The target is a bacterial clan AA aspartic protease.

Target sequence: MGLTYAELKIENLFNNRSLQISALVDSGSVFMTIPEHIAAQLGFDSEEASTREVVLANAHRAVVPMVGPVRVWFGGRYCDLSALVLGDEPLLGAVPMEMMDLVRSPATQNLSVNPASPYIPVALTK

Starting minibinder sequence: SKFLSPEIKEVIRESFQLIADFLKKPGVEYENYLKRLESMASYIKRMNYPEVKEELLSILLSVLQKAPKEIRDEILKMLQ

In silico complex, binder last:
Amino acid sequence: MGLTYAELKIENLFNNRSLQISALVDSGSVFMTIPEHIAAQLGFDSEEASTREVVLANAHRAVVPMVGPVRVWFGGRYCDLSALVLGDEPLLGAVPMEMMDLVRSPATQNLSVNPASPYIPVALTK
Amino acid sequence: SKFLSPEIKEVIRESFQLIADFLKKPGVEYENYLKRLESMASYIKRMNYPEVKEELLSILLSVLQKAPKEIRDEILKMLQ
Repeated sequence: MGLTYAELKIENLFNNRSLQISALVDSGSVFMTIPEHIAAQLGFDSEEASTREVVLANAHRAVVPMVGPVRVWFGGRYCDLSALVLGDEPLLGAVPMEMMDLVRSPATQNLSVNPASPYIPVALTK
Repeated sequence: SKFLSPEIKEVIRESFQLIADFLKKPGVEYENYLKRLESMASYIKRMNYPEVKEELLSILLSVLQKAPKEIRDEILKMLQ
């Protein structure tokens, strides 16, 4: 079983900064997670952010910054949420996957928008 | 007929509350205000878990109560 990465756009809606990121798809985790350097590039001040206690993969508890709101894009779908500032690479957890209605093929491990989803974000031209 | 774990439900609710609290702050740009309301409404409309949907709608309505009428009407139309 190989690792699955999702190509995302992440946007700080407060200042309109955005980045393209590659996030590890991890349905075993709950949150959208980004490293400190990504949070800083988006313009978040992690020292002034609220915090959240989480359980790490090694079963230890940590109090980590929580930043946002951010908009996360995948496949023309998006969600707005908070993100944890933790670790060395972005993680796409169960909450953003649920909010964007994403499904992971058991056979291929590919991530896609649920084809039965009742909503597709409208592409707006001005 | 699917269900969400209690932890996932709570984090989704927390994310909505964070957005609502952010929108109540002074100085939020109009475009960002609308973008967030649209995101909340879109997710609520496709939500298939009535208990969670009702909670999220309550949060959205608390923000819409103070929104300009034009924005409120547009967002409520999306929920139909």

All structures and binding outcomes here were computed, and none was measured.

The first design, F3Y, was flagged for higher predicted affinity. Neither phenylalanine nor tyrosine at this binder loop position kept a steady contact with the target, so the contacts did not explain the gain. This design became the parent, the basis for subsequent changes and comparisons.

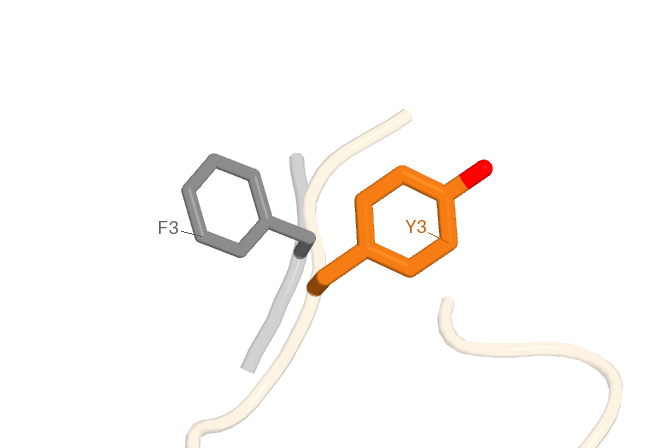
F3Y is shown with the old side chain gray and the new one orange; target residues, otherwise blue, are too distant to appear. Dashes in these pictures mark polar contacts in a single prediction; only those that persist from model to model count as bonds in the text.

Where V11N was made, predicted affinity fell sharply. In the binder's first helix, V11 had nestled against target V30, F31 and V95, whereas the variant could not be placed reliably. A polar amide probably suited this hydrophobic patch poorly, since burying it costs hydrogen bonds to water.

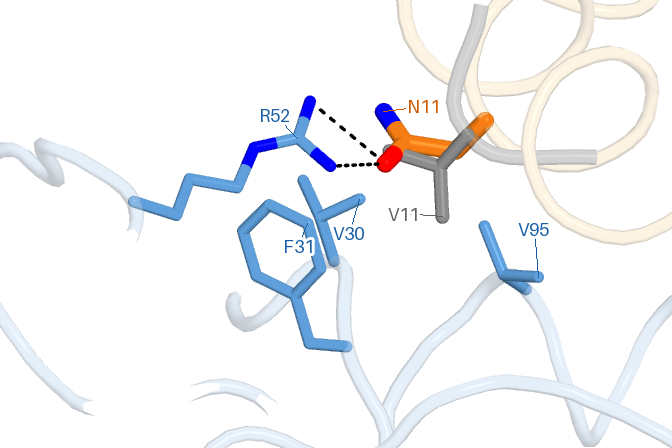
V11N is shown with target V30, F31, R52 and V95.

There was reason to expect that I8Y+V11H+L64I made binding much weaker. Binder I8 had touched target A94 and V95, next to the V11 site, while L64 in the third helix had no lasting contact. No dependable complex emerged. The two new rings may have crowded the patch, but no single change could be blamed.

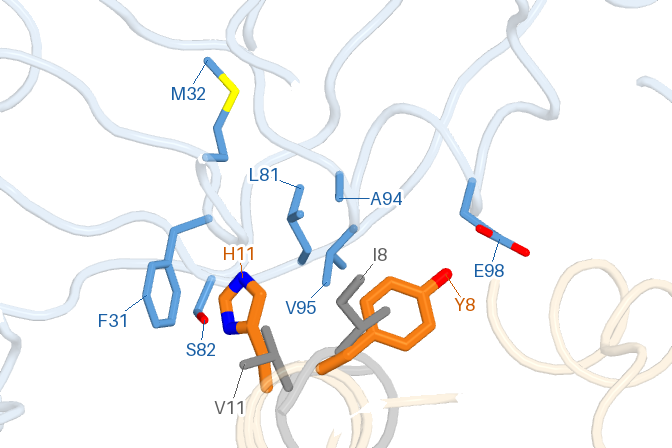
I8Y and V11H are shown with target F31, A94, V95 and nearby residues.

The I12F variant was predicted to be a weaker binder than the parent. I12, in the first helix, had rested against target V95 and M99. With phenylalanine the binding mode became uncertain, perhaps because a rigid ring fitted badly where a branched aliphatic group had been.

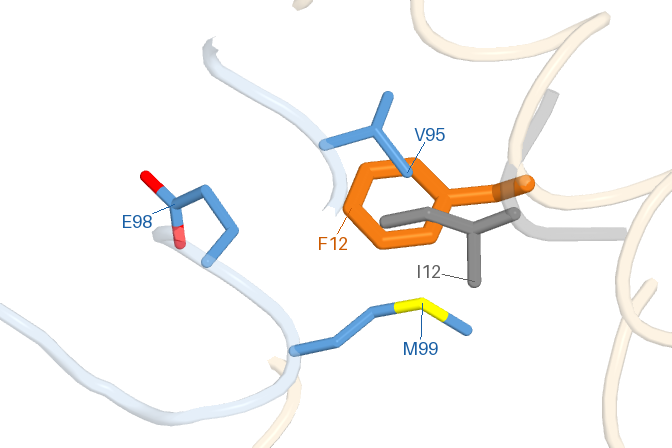
I12F is shown with target V95, E98 and M99.

The affinity of L4R+L18Y+E38Y was estimated to be lower than the parent's. Binder loop residue L4 had leaned on target E98, first-helix L18 had met target G68, P69 and S82, and second-helix E38 had grazed target Y78. Losing leucine packing was a plausible cause, although the changes were not separated and the new contacts were uncertain.

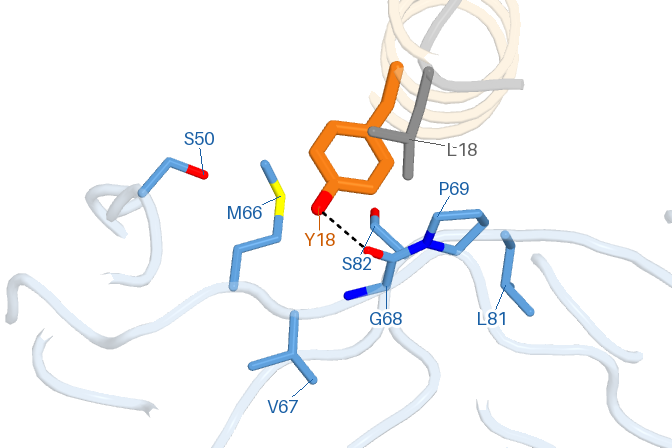
L18Y is shown with target M66, G68, P69, S82 and their neighbours.

R46H was flagged for lower predicted affinity. From the second helix, R46 had hydrogen-bonded to the backbone of target M99 and touched P118, despite the nearby positive charge of target R77. Histidine kept only the P118 contact, probably for lack of reach. Hydrogen bonds from binder S39 to target D80 and binder Y43 to target E98 also disappeared, although binder K2 gained salt bridges to target E98 and D101.

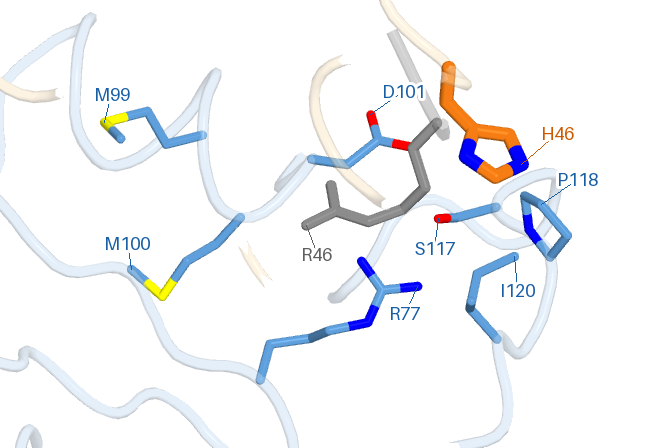
R46H is shown with target residues including R77, M99 and P118.

With L18F+K35N+E38K, the binder's computed affinity dropped. The changes enlarged L18 beside target P69, shortened second-helix K35, whose backbone had hydrogen-bonded to target R71, and reversed a charge near target Y78. Without a reliable structure, the loss could not be traced further.

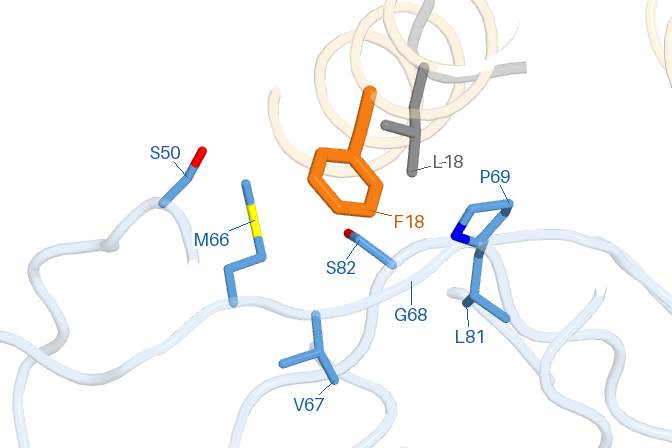
L18F is shown with target residues including G68, P69 and S82.

R46M was expected to weaken binding, and its placement on the target was uncertain. Methionine removed the like charge near target R77 but could not donate arginine's hydrogen bond to the target M99 backbone. As with histidine, that bond seemed to matter more than any relief from repulsion.

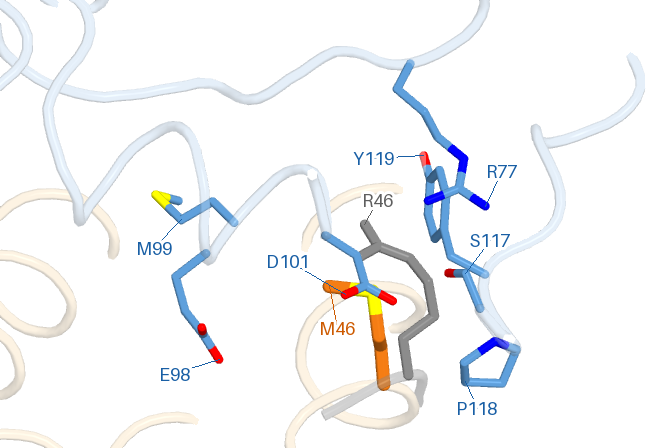
R46M is shown with target residues including R77, M99, D101 and P118.

The K35Y variant was modelled as a weaker binder than the parent. The backbone hydrogen bond to target R71 gave way to ring contacts with target Y78, Y119 and P121, and the binder shifted. Its first helix gained contacts, but second-helix R36, S39 and Y43 lost theirs with target L13, D80 and M99, respectively. The new packing apparently did not repay those losses.

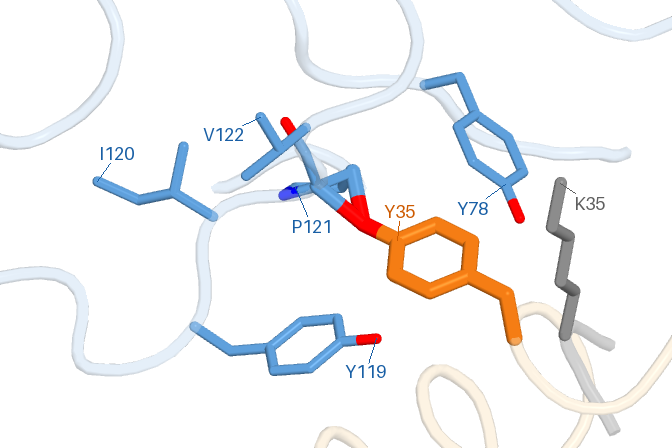
K35Y is shown near target Y78, Y119 and P121, with the old binder laid onto the new pose.

The affinity of V11E+K45R+R46P was estimated to be far below the parent's, and no trustworthy complex was obtained. Binder K45 had made no steady contact, but the other changes were both plausible causes: glutamate put a charge where valine had met the hydrophobic patch, and proline removed arginine's hydrogen bond while risking a kink in the second helix.

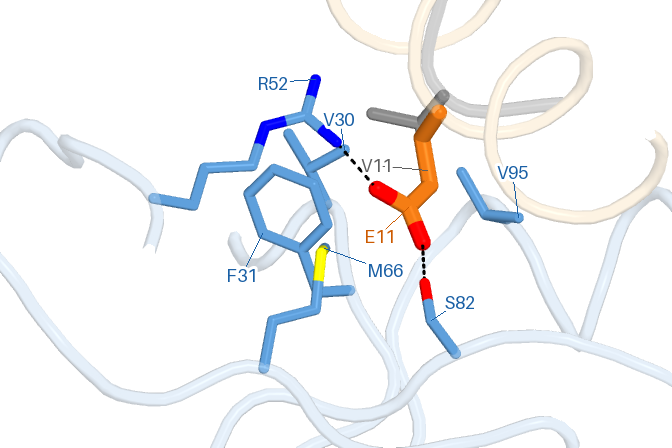
V11E is shown with target residues including V30, F31, R52 and V95.

I19N was flagged for reduced affinity in the prediction. First-helix I19 had lain against target P69 and D80, while the variant had no well-defined binding mode. Asparagine probably could not replace isoleucine's nonpolar surface against the proline ring.

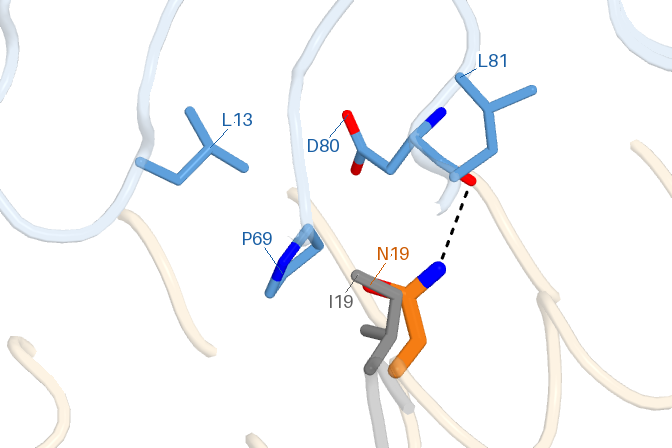
I19N is shown with target L13, P69, D80 and L81.

Where Y43N was made, predicted affinity declined. Second-helix Y43 had pressed against target E98 and M99 and hydrogen-bonded to E98. The new contacts could not be established, but asparagine was probably too short to provide both the packing and the bond.

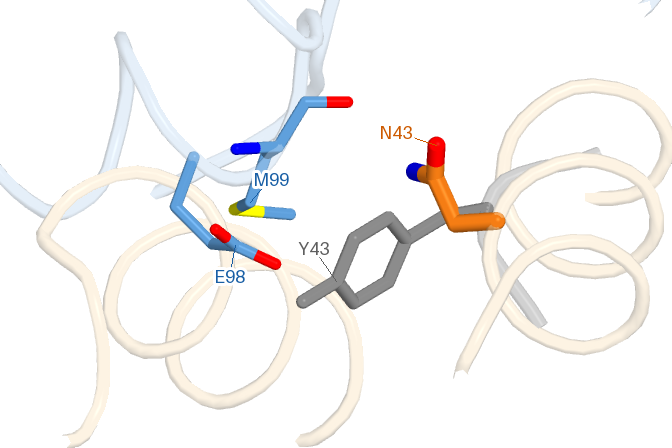
Y43N is shown with target E98 and M99, the variant laid onto the parent's pose.

There was reason to expect much weaker binding from R46D, which left the binder without a reliable placement. A negative charge might seem to complement target R77, but aspartate lacked arginine's reach and hydrogen-bond donors, and may also have been repelled by target D101.

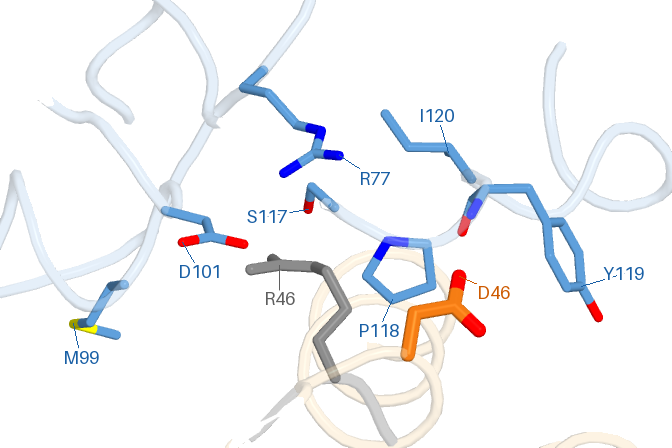
R46D is shown near target R77, M99 and D101, the variant laid onto the parent's pose.

The S15Q variant was predicted to be a much stronger binder than the parent. In the first helix, serine had touched target L81. Glutamine kept that contact and added a hydrogen bond to the target S82 backbone, suggesting that its longer reach was the advantage. Binder L18 exchanged target P69 and S82 for M66, binder I8 reached target V30, and binder N32 bonded to the target L13 backbone. The parent now carried F3Y+S15Q.

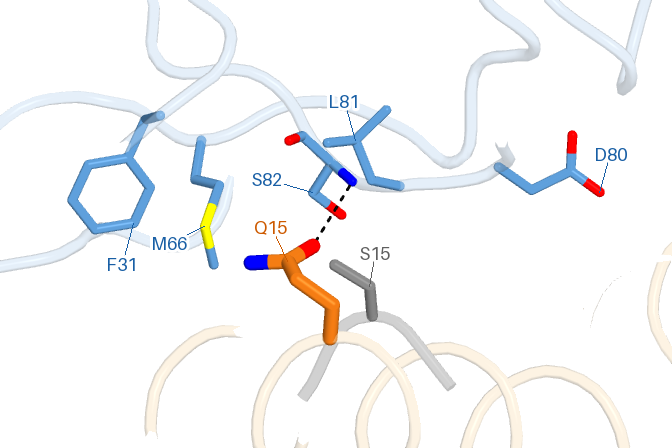
S15Q is shown with target F31, M66, D80, L81 and S82.

The E14Q variant's affinity was estimated to be lower than that of the new parent. First-helix E14 had lain against target R52 and formed a salt bridge with it. Glutamine made only a hydrogen bond, and the salt bridge from binder R36 to target D80 was also lost. Since glutamate and glutamine are similar in size, charge was the likely difference.

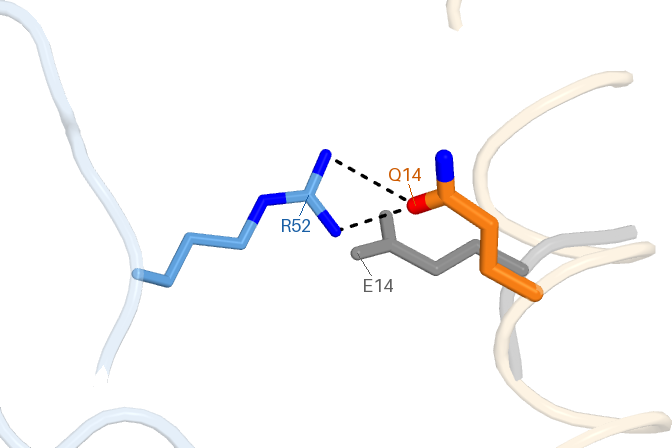
E14Q is shown with target R52.

For K2R, predicted affinity was about level. In the binder's opening loop, lysine had formed a salt bridge with target D101 and a hydrogen bond to the target L102 backbone. Arginine held no steady contact, suggesting that these interactions contributed little or were offset elsewhere. The parent was retained.

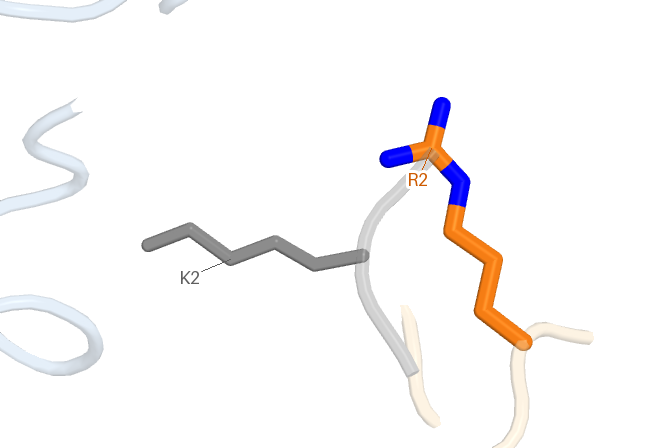
K2R is shown with the old binder laid onto the new pose and no target residue near enough to draw.

With K35D, computed affinity fell steeply. Aspartate replaced the backbone hydrogen bond to target R71 with a salt bridge and close packing. However, binder I8 lost target V30 and V95, and binder N32 lost its bond to target L13. An attractive local pairing had apparently come at the expense of the wider fit.

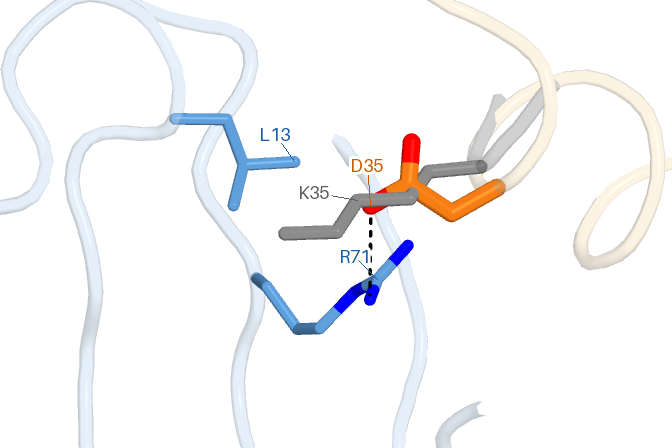
K35D is shown with target L13 and R71.

V11F was expected to make binding far weaker, and gave no dependable complex. Phenylalanine preserved hydrophobicity but was probably too large for valine's place against target V30, F31 and V95. Together with V11N, this suggested that the site selected for both small size and nonpolar character.

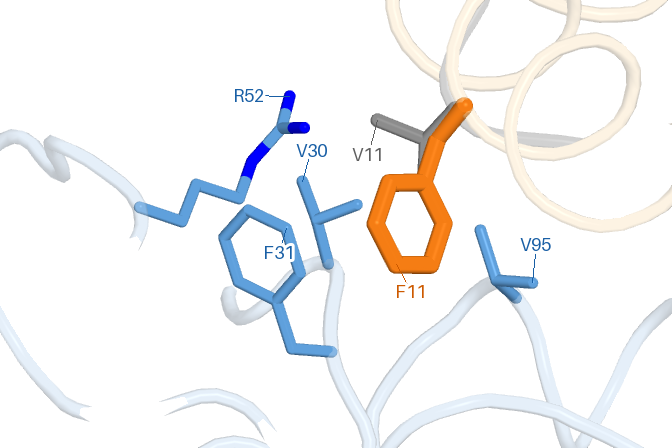
V11F is shown with target V30, F31, R52 and V95.

The K2R+F22Y+R36T variant was predicted to be a much stronger binder than the parent, and was kept. First-helix F22 had touched target F14; tyrosine also met target L13 and P69 and hydrogen-bonded to the L13 backbone. Second-helix R36 had contacted target L13 and P69 and formed a salt bridge with D80, but sat near the like charge of target R71. Neutral threonine hydrogen-bonded to both R71 and D80, plausibly relieving that repulsion. Binder R2 kept the bond to the target L102 backbone and paired with target E98 instead of D101. Because K2R alone had made little difference, the gain probably involved F22Y, R36T or both, though their shares were unknown.

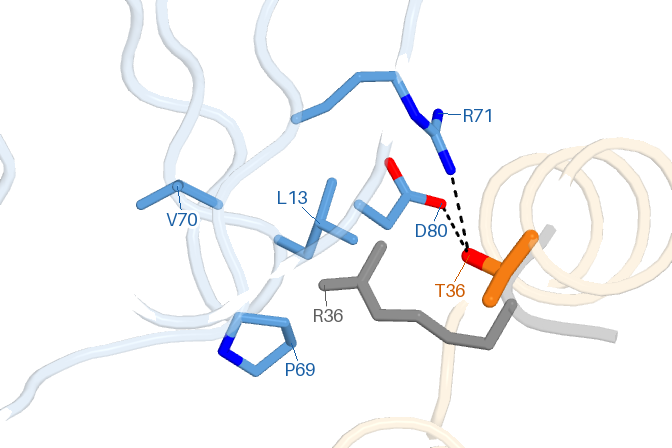
R36T is shown with target L13, P69, V70, R71 and D80.

The best design overall carried K2R+F3Y+S15Q+F22Y+R36T. Its interface was modelled with confidence, and its predicted binding was far stronger than that of the starting minibinder.

Final sequence: SRYLSPEIKEVIREQFQLIADYLKKPGVEYENYLKTLESMASYIKRMNYPEVKEELLSILLSVLQKAPKEIRDEILKMLQ

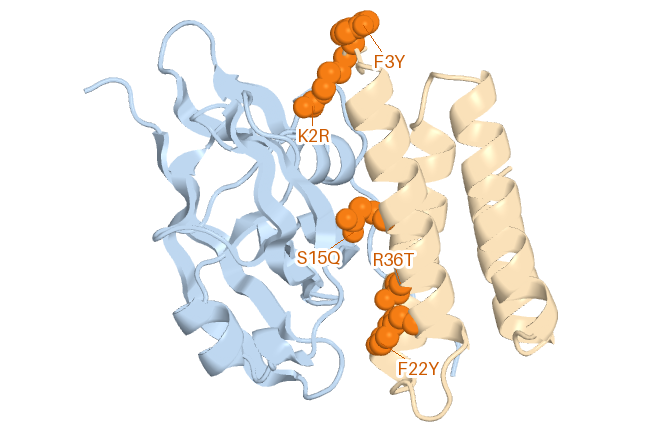
The final complex is shown with the target pale blue, the binder pale orange and side chains that differ from the start as orange spheres.

For this target, the predictions favored a first helix with aliphatic side chains: a compact valine at binder position 11 against target V30, F31 and V95, supported by isoleucines at 12 and 19, and probably at 8. Around them, they favored glutamate at 14 for target R52 and glutamine at 15 for the target S82 backbone. On the second helix, they favored tyrosine at 43 and arginine at 46, both long enough to hydrogen-bond around target E98 and M99, and lysine over tyrosine or aspartate at 35. Tyrosine at 22 near target L13 and F14, and threonine at 36 between target R71 and D80, were favored as part of a combination.

The predictions disfavored polar replacements at binder positions 11 and 19, aromatic bulk at 11 and 12, loss of the charge at 14, and shorter side chains at 43 and 46. They also strongly disfavored aspartate at 35 or 46, even though a target arginine lay beside each.